How does a small protein grip a surface where greasy side chains lie among charged ones? The target, an amino acid-binding protein, poses this problem along a helix and the neighboring strands, where valine, isoleucine and leucine mingle with arginine and glutamate. Covering hydrocarbon is generally favorable, whereas taking water away from an unpaired charge is costly.

The target sequence is: MGLNVTLLPGRLMICRLGPEAAVPAWSHRGAVQSITRTSDELSIVCAETEVPDDTKAERGWRSFKVEGPLDLSLTGILASLAGPLADARVNIFAISTYDTDYLLVKEDMVVKAAEVLIRSGHRVSGR

The starting minibinder is: QRQLHFVISKENPGLASAEAERRLRAIAEKQERRYADPRLSAAEKDRVFDEAEREAREFERENPGFRVAVLD

In silico complex, binder last:
């Protein structure tokens, strides 16, 4: 039930580009580099940096990482983190990978998020 | 803007004595103050963080009624 969750270093931004956009060079930095393309958008998470004026960017995020690797057959892992955070009204942006999950929160909500996760039975550490 | 934070939860109040809590808060205040010193380099802040993390882990091991996270 209790997971080990690490706060990763560095501020991240979440960017939205058009679905046909090339993956920009500036997206290849940060403790988390997530590139998701759908027919509707190119969604990018990466280290904060300057972007072209026509790029929508939500700045000031920090990421928690669930220490893993987690077995893909496990259920309820993301819910055990996201549920308590939602109950405490902490906005999150979630990224699931083959090995684990990452949860982004706004920097000014990091301490609150950590408190919620600890009270939910998780261990939290890191910078 | 960035500061060191101790996040403290009393997981089992029957095992979380007031004396132990006072000691933990003193540790937190000391390390938060050291980290806040404007004269520290980035490397020195990293060392303060590492020491704070070690102290928190040792405290949890010795005082199972507490859960502690150290963040910056």
């Amino acid at each position: 039930m209790g997971l080990n969750v690490t706060l990763l270093p560095g501020r991240l931004m979440i960017c939205r580009l058009g679905p046909e956009a090339a993956v920009p060079a500036w997206s290849h930095r940060g403790a988390v580099q997530s590139i998701t393309r759908t027919s509707d958008e190119l969604s990018i998470v990466c280290a904060e940096t300057e972007v072209p004026d026509d790029t929508k960017a939500e700045r000031g995020w920090r990421s928690f990482k669930v220490e893993g690797p987690l077995d893909l057959s496990l259920t309820g892992i993301l819910a055990s983190l996201a549920g308590p955070l939602a109950d405490a009204r902490v906005n999150i942006f979630a990224i699931s990978t083959y090995d684990t999950d990452y949860l982004l929160v706004k920097e000014d909500m990091v301490v609150k998020a950590a408190e919620v996760l600890i009270r939910s039975g998780h261990r939290v550490s890191g910078r | 803007q960035r500061q060191l934070h101790f996040v403290i939860s009393k997981e089992n109040p029957g095992l979380a004595s007031a004396e132990a809590e006072r000691r933990l808060r003193a540790i937190a205040e000391k390390q938060e103050r050291r980290y806040a010193d404007p004269r520290l380099s980035a490397a020195e802040k990293d060392r303060v963080f590492d020491e704070a993390e070690r102290e928190a882990r040792e405290f949890e091991r010795e005082n199972p009624g507490f859960r502690v996270a150290v963040l910056d």

All structures and binding effects here are a model's predictions, plausible perhaps, but never measured. The binder has 72 residues, so numbers above 100 belong to the target, as do Leu7 and Arg62. Each trial alters the parent, the best binder so far, and its changes are dropped unless they produce a new parent.

What follows from Asp46→Tyr + Phe49→Glu + Leu71→Thr? In the binder's second helix, Asp46 forms a salt bridge with Arg127 and Phe49 rests against Gly126 and Arg127, while Leu71, on the second strand, meets target Leu7. Predicted affinity falls sharply, and no reliable bound arrangement emerges. Giving up a charge pair and two hydrophobic side chains together probably removes too much support.

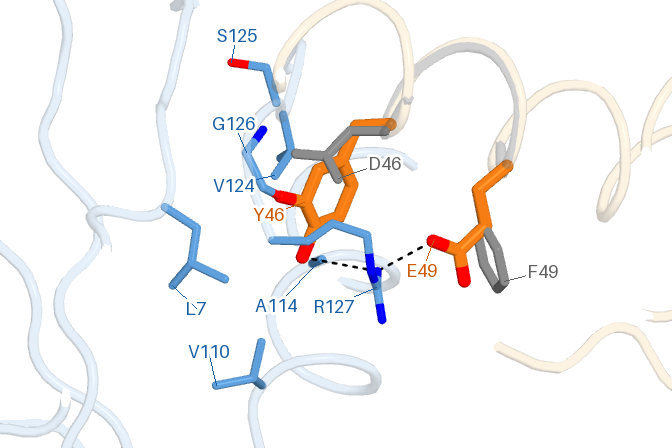
Asp46→Tyr + Phe49→Glu near target Gly126 and Arg127, with the parent overlaid on the new pose, old side chains gray, new ones orange and target residues blue. Dashes in these pictures mark polar contacts in a single prediction; the discussion ignores those that don't recur across predictions.

How does Phe49→Trp + Leu71→Pro fare, replacing the ring beside Arg127 and the leucine against target Leu7? The predicted effect is strongly negative, and the binder's placement becomes uncertain. Proline lacks an amide hydrogen and may disrupt the strand, although the bulkier tryptophan could contribute.

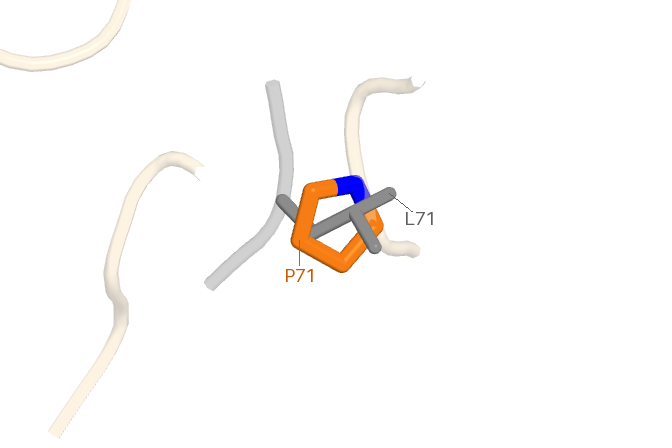
Leu71→Pro, with the parent overlaid on the new pose.

What about Val68→Ile + Leu71→Tyr on the second strand, where Val68 grazes Val124 and Leu71 touches target Leu7? Predicted affinity is lower, with no dependable picture of the contacts. Tyrosine's rigid, polar-tipped ring may fit poorly where leucine sat.

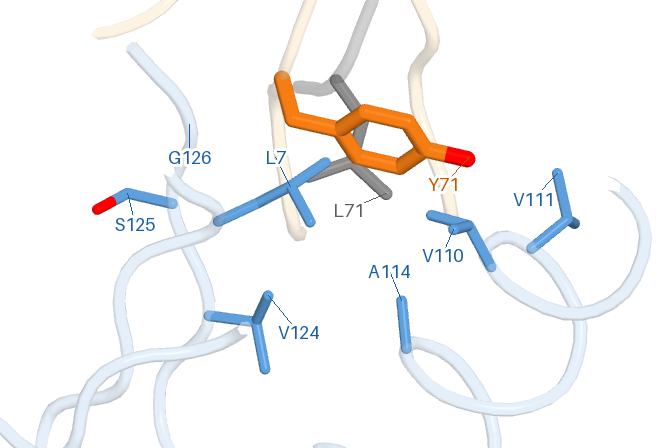
Leu71→Tyr among target Leu7, Val110 and Val124.

His5, on the first strand, leans on Val111, and Glu53, in the second helix, just reaches Ser125. What does His5→Ile + Glu53→Leu do? It is predicted to be very harmful. The model cannot place the binder with confidence, so contacts offer no explanation, but added hydrophobicity is evidently not enough in itself.

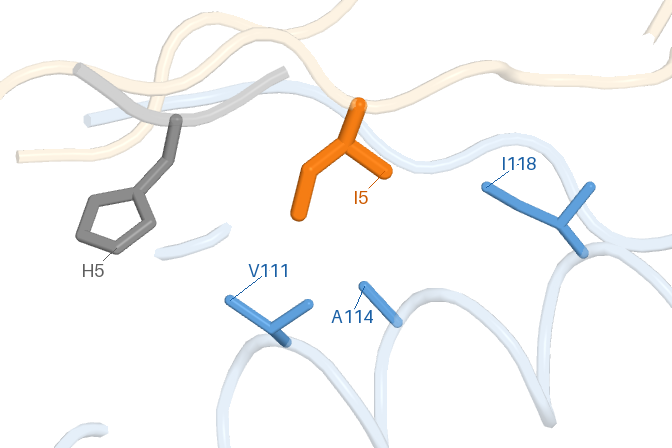
His5→Ile near target Val111, Ala114 and Ile118, with the parent superimposed.

What happens with Glu11→Phe + Asp72→Tyr? Loop residue Glu11 skims Ile118 and Arg119, while terminal Asp72 touches Arg127 and has a backbone hydrogen bond with target Arg62. Predicted affinity is essentially unchanged, and the parent stays. Phe11 lies against Gly121, Tyr72 rests on and hydrogen-bonds to Arg127, and binder Arg67 gains a hydrogen bond to the Gly121 backbone. These gains may merely offset losing the Arg62 bond and two acidic side chains near arginines.

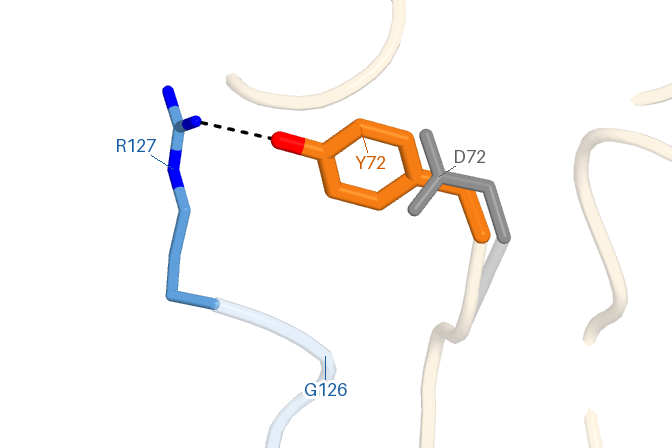
Asp72→Tyr beside target Gly126 and Arg127.

Val70 lightly brushes Ser125 and Gly126, and its neighbor Leu71 contacts target Leu7. Where does Val70→Leu + Leu71→Tyr lead? Predicted affinity falls, and the binding geometry is unresolved. Both trials containing Tyr71 lose ground, which casts suspicion on that ring without isolating it.

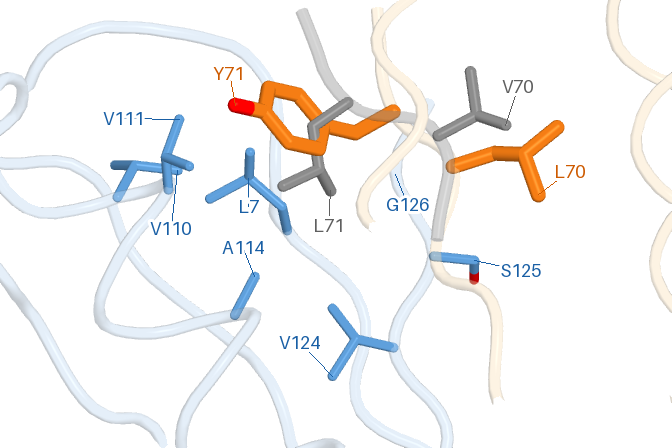
Val70→Leu + Leu71→Tyr near target Leu7, Ser125 and Gly126.

What comes of Gln3→Arg + Ser9→Val, given that Gln3 sits in a loop without a steady partner and Ser9, on the first strand, touches Ile118? Predicted affinity rises greatly, and both changes enter the new parent. Val9 nestles against Glu115, Ile118 and Arg119 on the target helix, whereas Arg3 finds no lasting contact. Valine is therefore the likelier cause: its branched shape favors strands, and its methyl groups can cover isoleucine and the hydrocarbon stems of the charged residues.

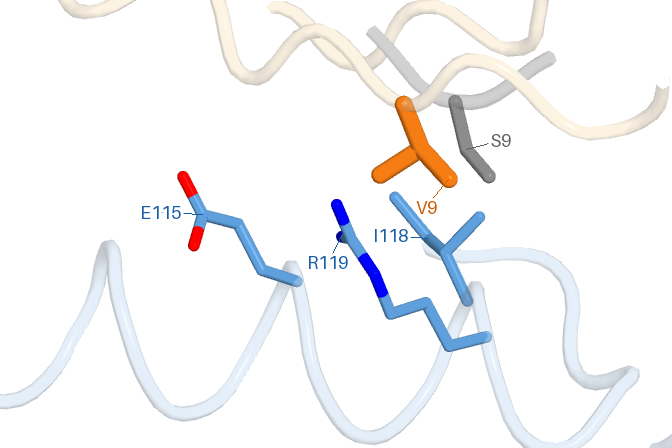
Ser9→Val facing target Glu115, Ile118 and Arg119.

With Val9 now against that helix, how does Val9→Pro + Glu19→Arg + Gly65→Asp compare? Glu19, in the first helix, and Gly65, in a loop, have no regular target contact. Predicted affinity is much lower. Pro9 keeps only Glu115, the other new residues remain unengaged, and Asp72 loses the salt bridge it makes with Arg127 in this parent. Proline plausibly distorts the strand as well as leaving Ile118 less covered.

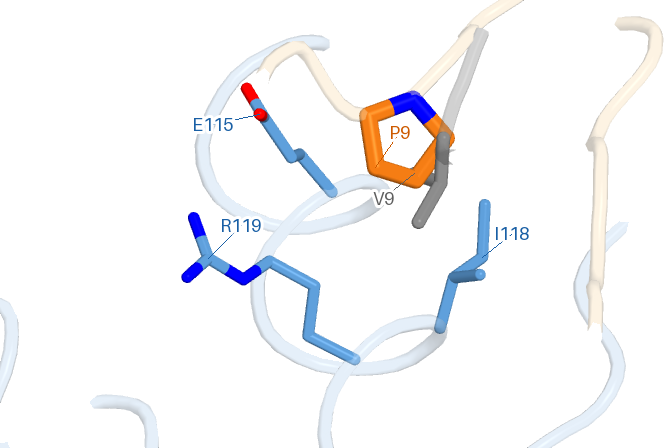
Val9→Pro beside target Glu115, Ile118 and Arg119.

What if Val9→Tyr + Phe49→Glu replaces both the valine on the target helix and the ring over Gly126 and Arg127? The pair is predicted to be highly harmful. Tyr9 retains Ile118 and Arg119 but loses Glu115, and binder Arg67 leaves Ile118. Glu49 and Asp50 form salt bridges with Arg127, while Asp72 switches to target Arg62. New charge pairs apparently cannot make up for the disturbed packing.

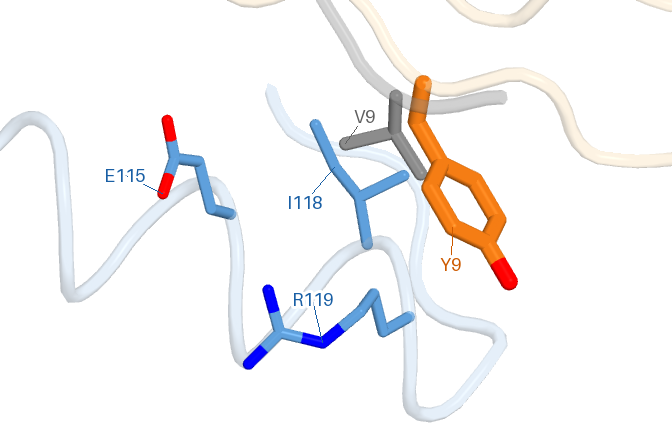
Val9→Tyr with target Glu115, Ile118 and Arg119.

How about Val9→Asn + Asp46→Val + Glu60→Trp? Val9 covers the patch around Ile118, while Asp46 and Glu60 reach from the second helix to pair with Arg127 and Arg123, respectively. Predicted affinity falls steeply, leaving no trustworthy pose. A likely reason is that the chemistry is reversed, with a polar amide offered to hydrocarbon and hydrophobic groups to arginines.

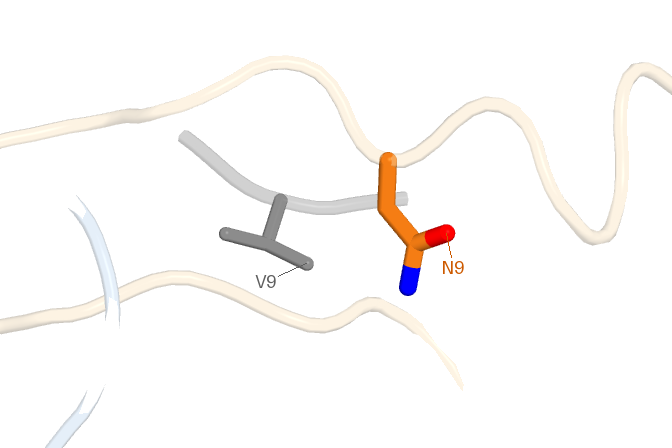
Val9→Asn, with the parent laid over the new pose.

His5 touches Val111, Phe49 covers Gly126 and Arg127, and Val70 now shares a backbone hydrogen bond with Gly126. What is the result of His5→Trp + Phe49→Tyr + Val70→Ser? The predicted effect is negative. Trp5 spreads across Glu107, Val110 and Val111, and Tyr49 and Ser70 preserve the old contacts, but Glu60 loses its bridge to Arg123. That loss, or serine's weaker preference for strands, may outweigh tryptophan's wider reach.

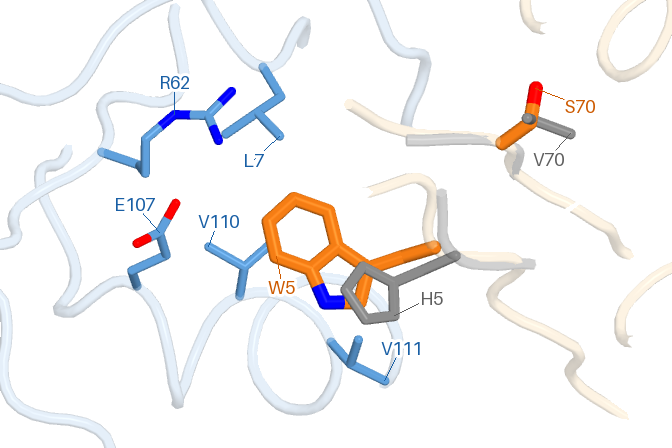
His5→Trp + Val70→Ser near target Leu7, Glu107, Val110 and Val111.

How does the second helix take Asp46→Glu + Arg57→Pro + Glu60→Asn? Asp46 pairs with Arg127, and Glu60 with Arg123, which also has the like-charged Arg57 nearby. Predicted affinity is far lower. Glu46 keeps its bridge, but positions 57 and 60 disengage and Asp72 loses its pairing with Arg127. Any relief from repulsion is probably overwhelmed by the missing bridges and a proline inside a helix.

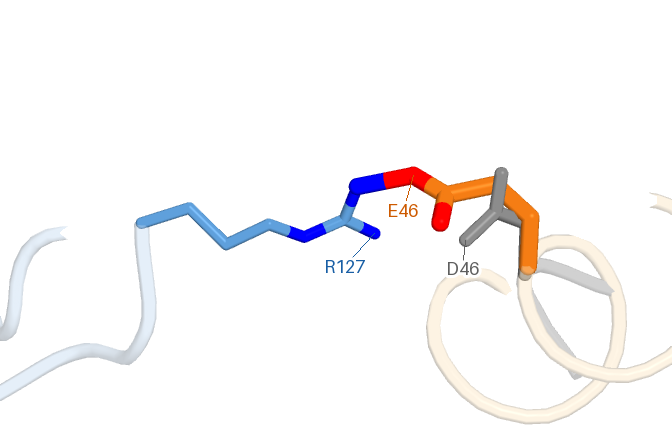
Asp46→Glu beside target Arg127.

What does Asp46→Thr + Ala69→Glu bring, when Asp46 bridges to Arg127 and Ala69, on the second strand, sits against Val124? It brings a large fall in predicted affinity. Thr46 hardly reaches Arg127, and Glu69 lies against Ile118 and Val124. The design seems to pay both for removing a paired charge and for placing a charge among hydrophobic groups.

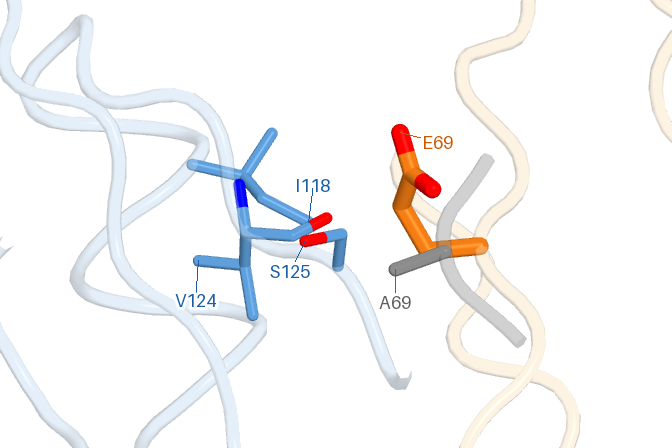
Ala69→Glu near target Ile118, Val124 and Ser125.

How does Arg3→Glu + His5→Glu + Gly65→Asp perform, where only His5 has a steady partner, Val111? It is predicted to be severely harmful. Glu5 still touches Val111, and the loop positions remain free. The contacts explain little, though a carboxylate beside valine may be costly to strip of water.

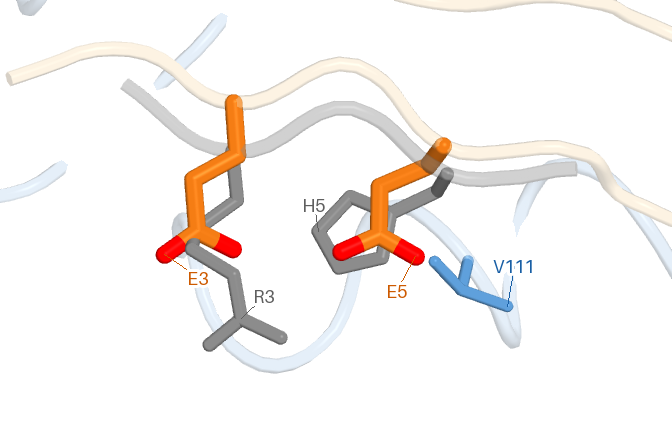
Arg3→Glu + His5→Glu with target Val111.

Loop residue Glu11 and helix residues Lys30 and Glu58 make no consistent target contact in this parent. What follows from Glu11→Val + Lys30→Arg + Glu58→Arg? Predicted affinity is higher, and this design becomes the parent. Val11 grazes Ile118, while neither arginine engages the target. So light a touch hardly explains the gain, and effects on the binder's own fold or charge may contribute.

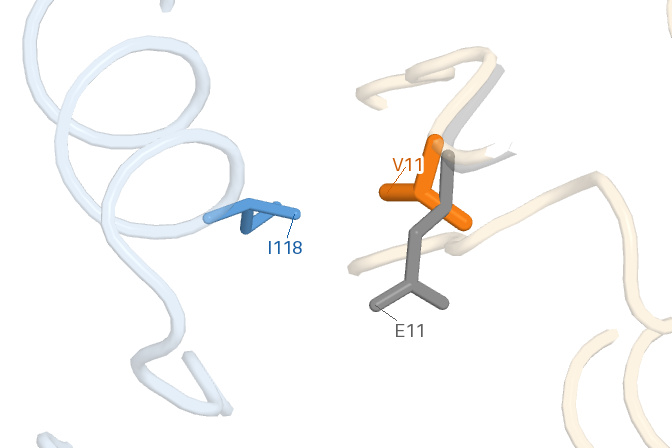
Glu11→Val near target Ile118.

What about Val9→Leu + Lys10→Arg + Arg58→Glu? Val9 meets Glu115, Ile118 and Arg119, its strand neighbor Lys10 skims Arg119, and Arg58 has no target partner. The predicted effect is strongly negative. Leu9 keeps valine's partners, but Arg10 disengages and binder Val7 loses Val111 and Ala114. The longer leucine may lever the strand away from the target helix, although reverting position 58 could also matter.

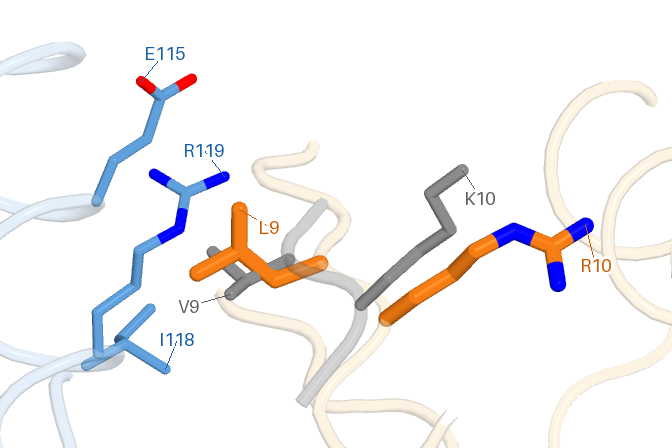
Val9→Leu + Lys10→Arg by target Glu115, Ile118 and Arg119.

Glu60 pairs with Arg123, and Ala69 rests on Val124. How does Glu60→Asp + Ala69→Glu turn out? Predicted affinity falls. The shorter Asp60 loses contact, and Glu69 takes over the Arg123 bridge while still touching Val124, but the backbone bond from Val70 to Gly126 disappears. Both trials with Glu69 are consistent with this position preferring a small, uncharged side chain.

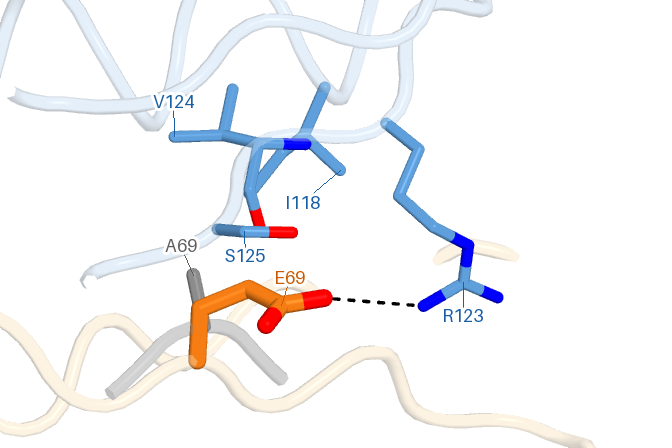
Ala69→Glu among target Ile118, Arg123 and Val124.

What is the effect of Lys10→Arg + Val70→Ile + Asp72→Leu, where Lys10 brushes Arg119, Val70 bonds to the Gly126 backbone and Asp72 pairs with Arg127? Predicted affinity is much lower. Arg10 and Ile70 maintain those contacts, while Leu72 lies against Arg127 and has a backbone hydrogen bond with target Arg62. Asp50 picks up a bridge to Arg127, but binder Val7 slips off Val111. Losing the terminal aspartate and loosening the first strand may both count.

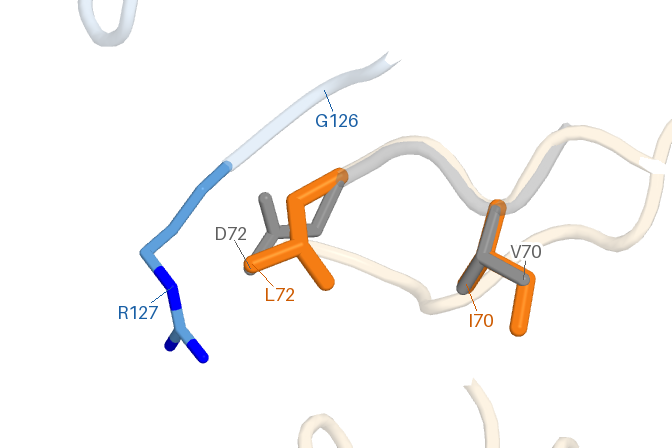
Val70→Ile + Asp72→Leu beside target Gly126 and Arg127.

Binder Val7 contacts Val111, Ala114 and Glu115, Val70 bonds to Gly126, and Leu71 meets target Leu7. What happens with Val7→His + Val70→Tyr + Leu71→Ser? The combination is predicted to be very harmful, and no convincing complex emerges. Putting more polar groups in place of aliphatic ones on both strands probably undermines the hydrophobic center of the interface.

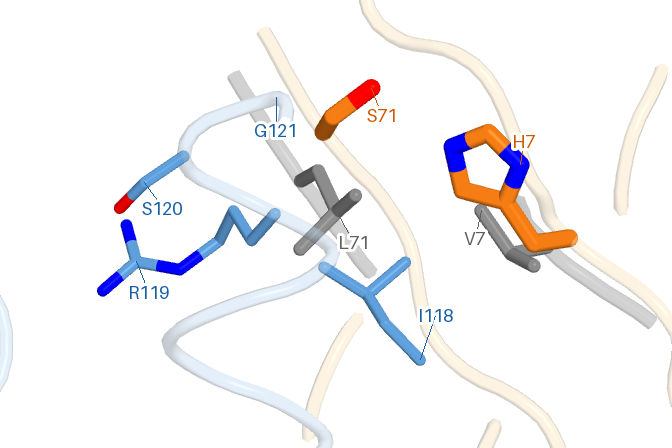
Val7→His + Leu71→Ser with target Ile118, Arg119, Ser120 and Gly121, and the parent superimposed.

The best design overall carries Gln3→Arg + Ser9→Val + Glu11→Val + Lys30→Arg + Glu58→Arg, and its predicted affinity is far higher than that of the starting binder.

Its sequence is: QRRLHFVIVKVNPGLASAEAERRLRAIAERQERRYADPRLSAAEKDRVFDEAEREARRFERENPGFRVAVLD

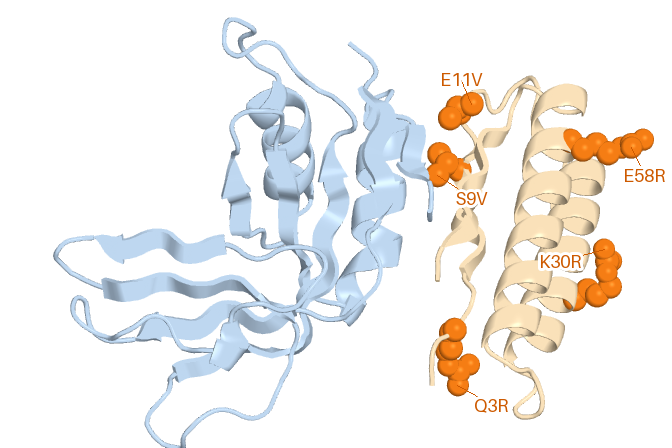
The final complex, with the target pale blue, the binder pale orange and side chains that differ from the start as orange spheres.

What, then, does this target want? The predictions favor compact hydrophobic side chains on a strand facing its helix: Val7 against Val111, Ala114 and Glu115, and especially Val9 against Glu115, Ile118 and Arg119, with His5 alongside on Val111. On the second strand they favor a small Ala69 on Val124, an aliphatic Leu71 on target Leu7, and a backbone hydrogen bond from Val70 to Gly126. Around this center, the ring of Phe49 covers Gly126 and Arg127, and acids answer the arginines, Asp46 and Asp72 pairing with Arg127 and Glu60 with Arg123.

Because the changes come in groups, each single-position lesson is an inference. Still, the predictions argue against proline in the contacting strands or helix, larger or polar residues at position 9, glutamate at 5 or 69, and replacing Leu71 or the paired acids. Added contacts do not reliably raise predicted affinity when existing ones are lost in exchange.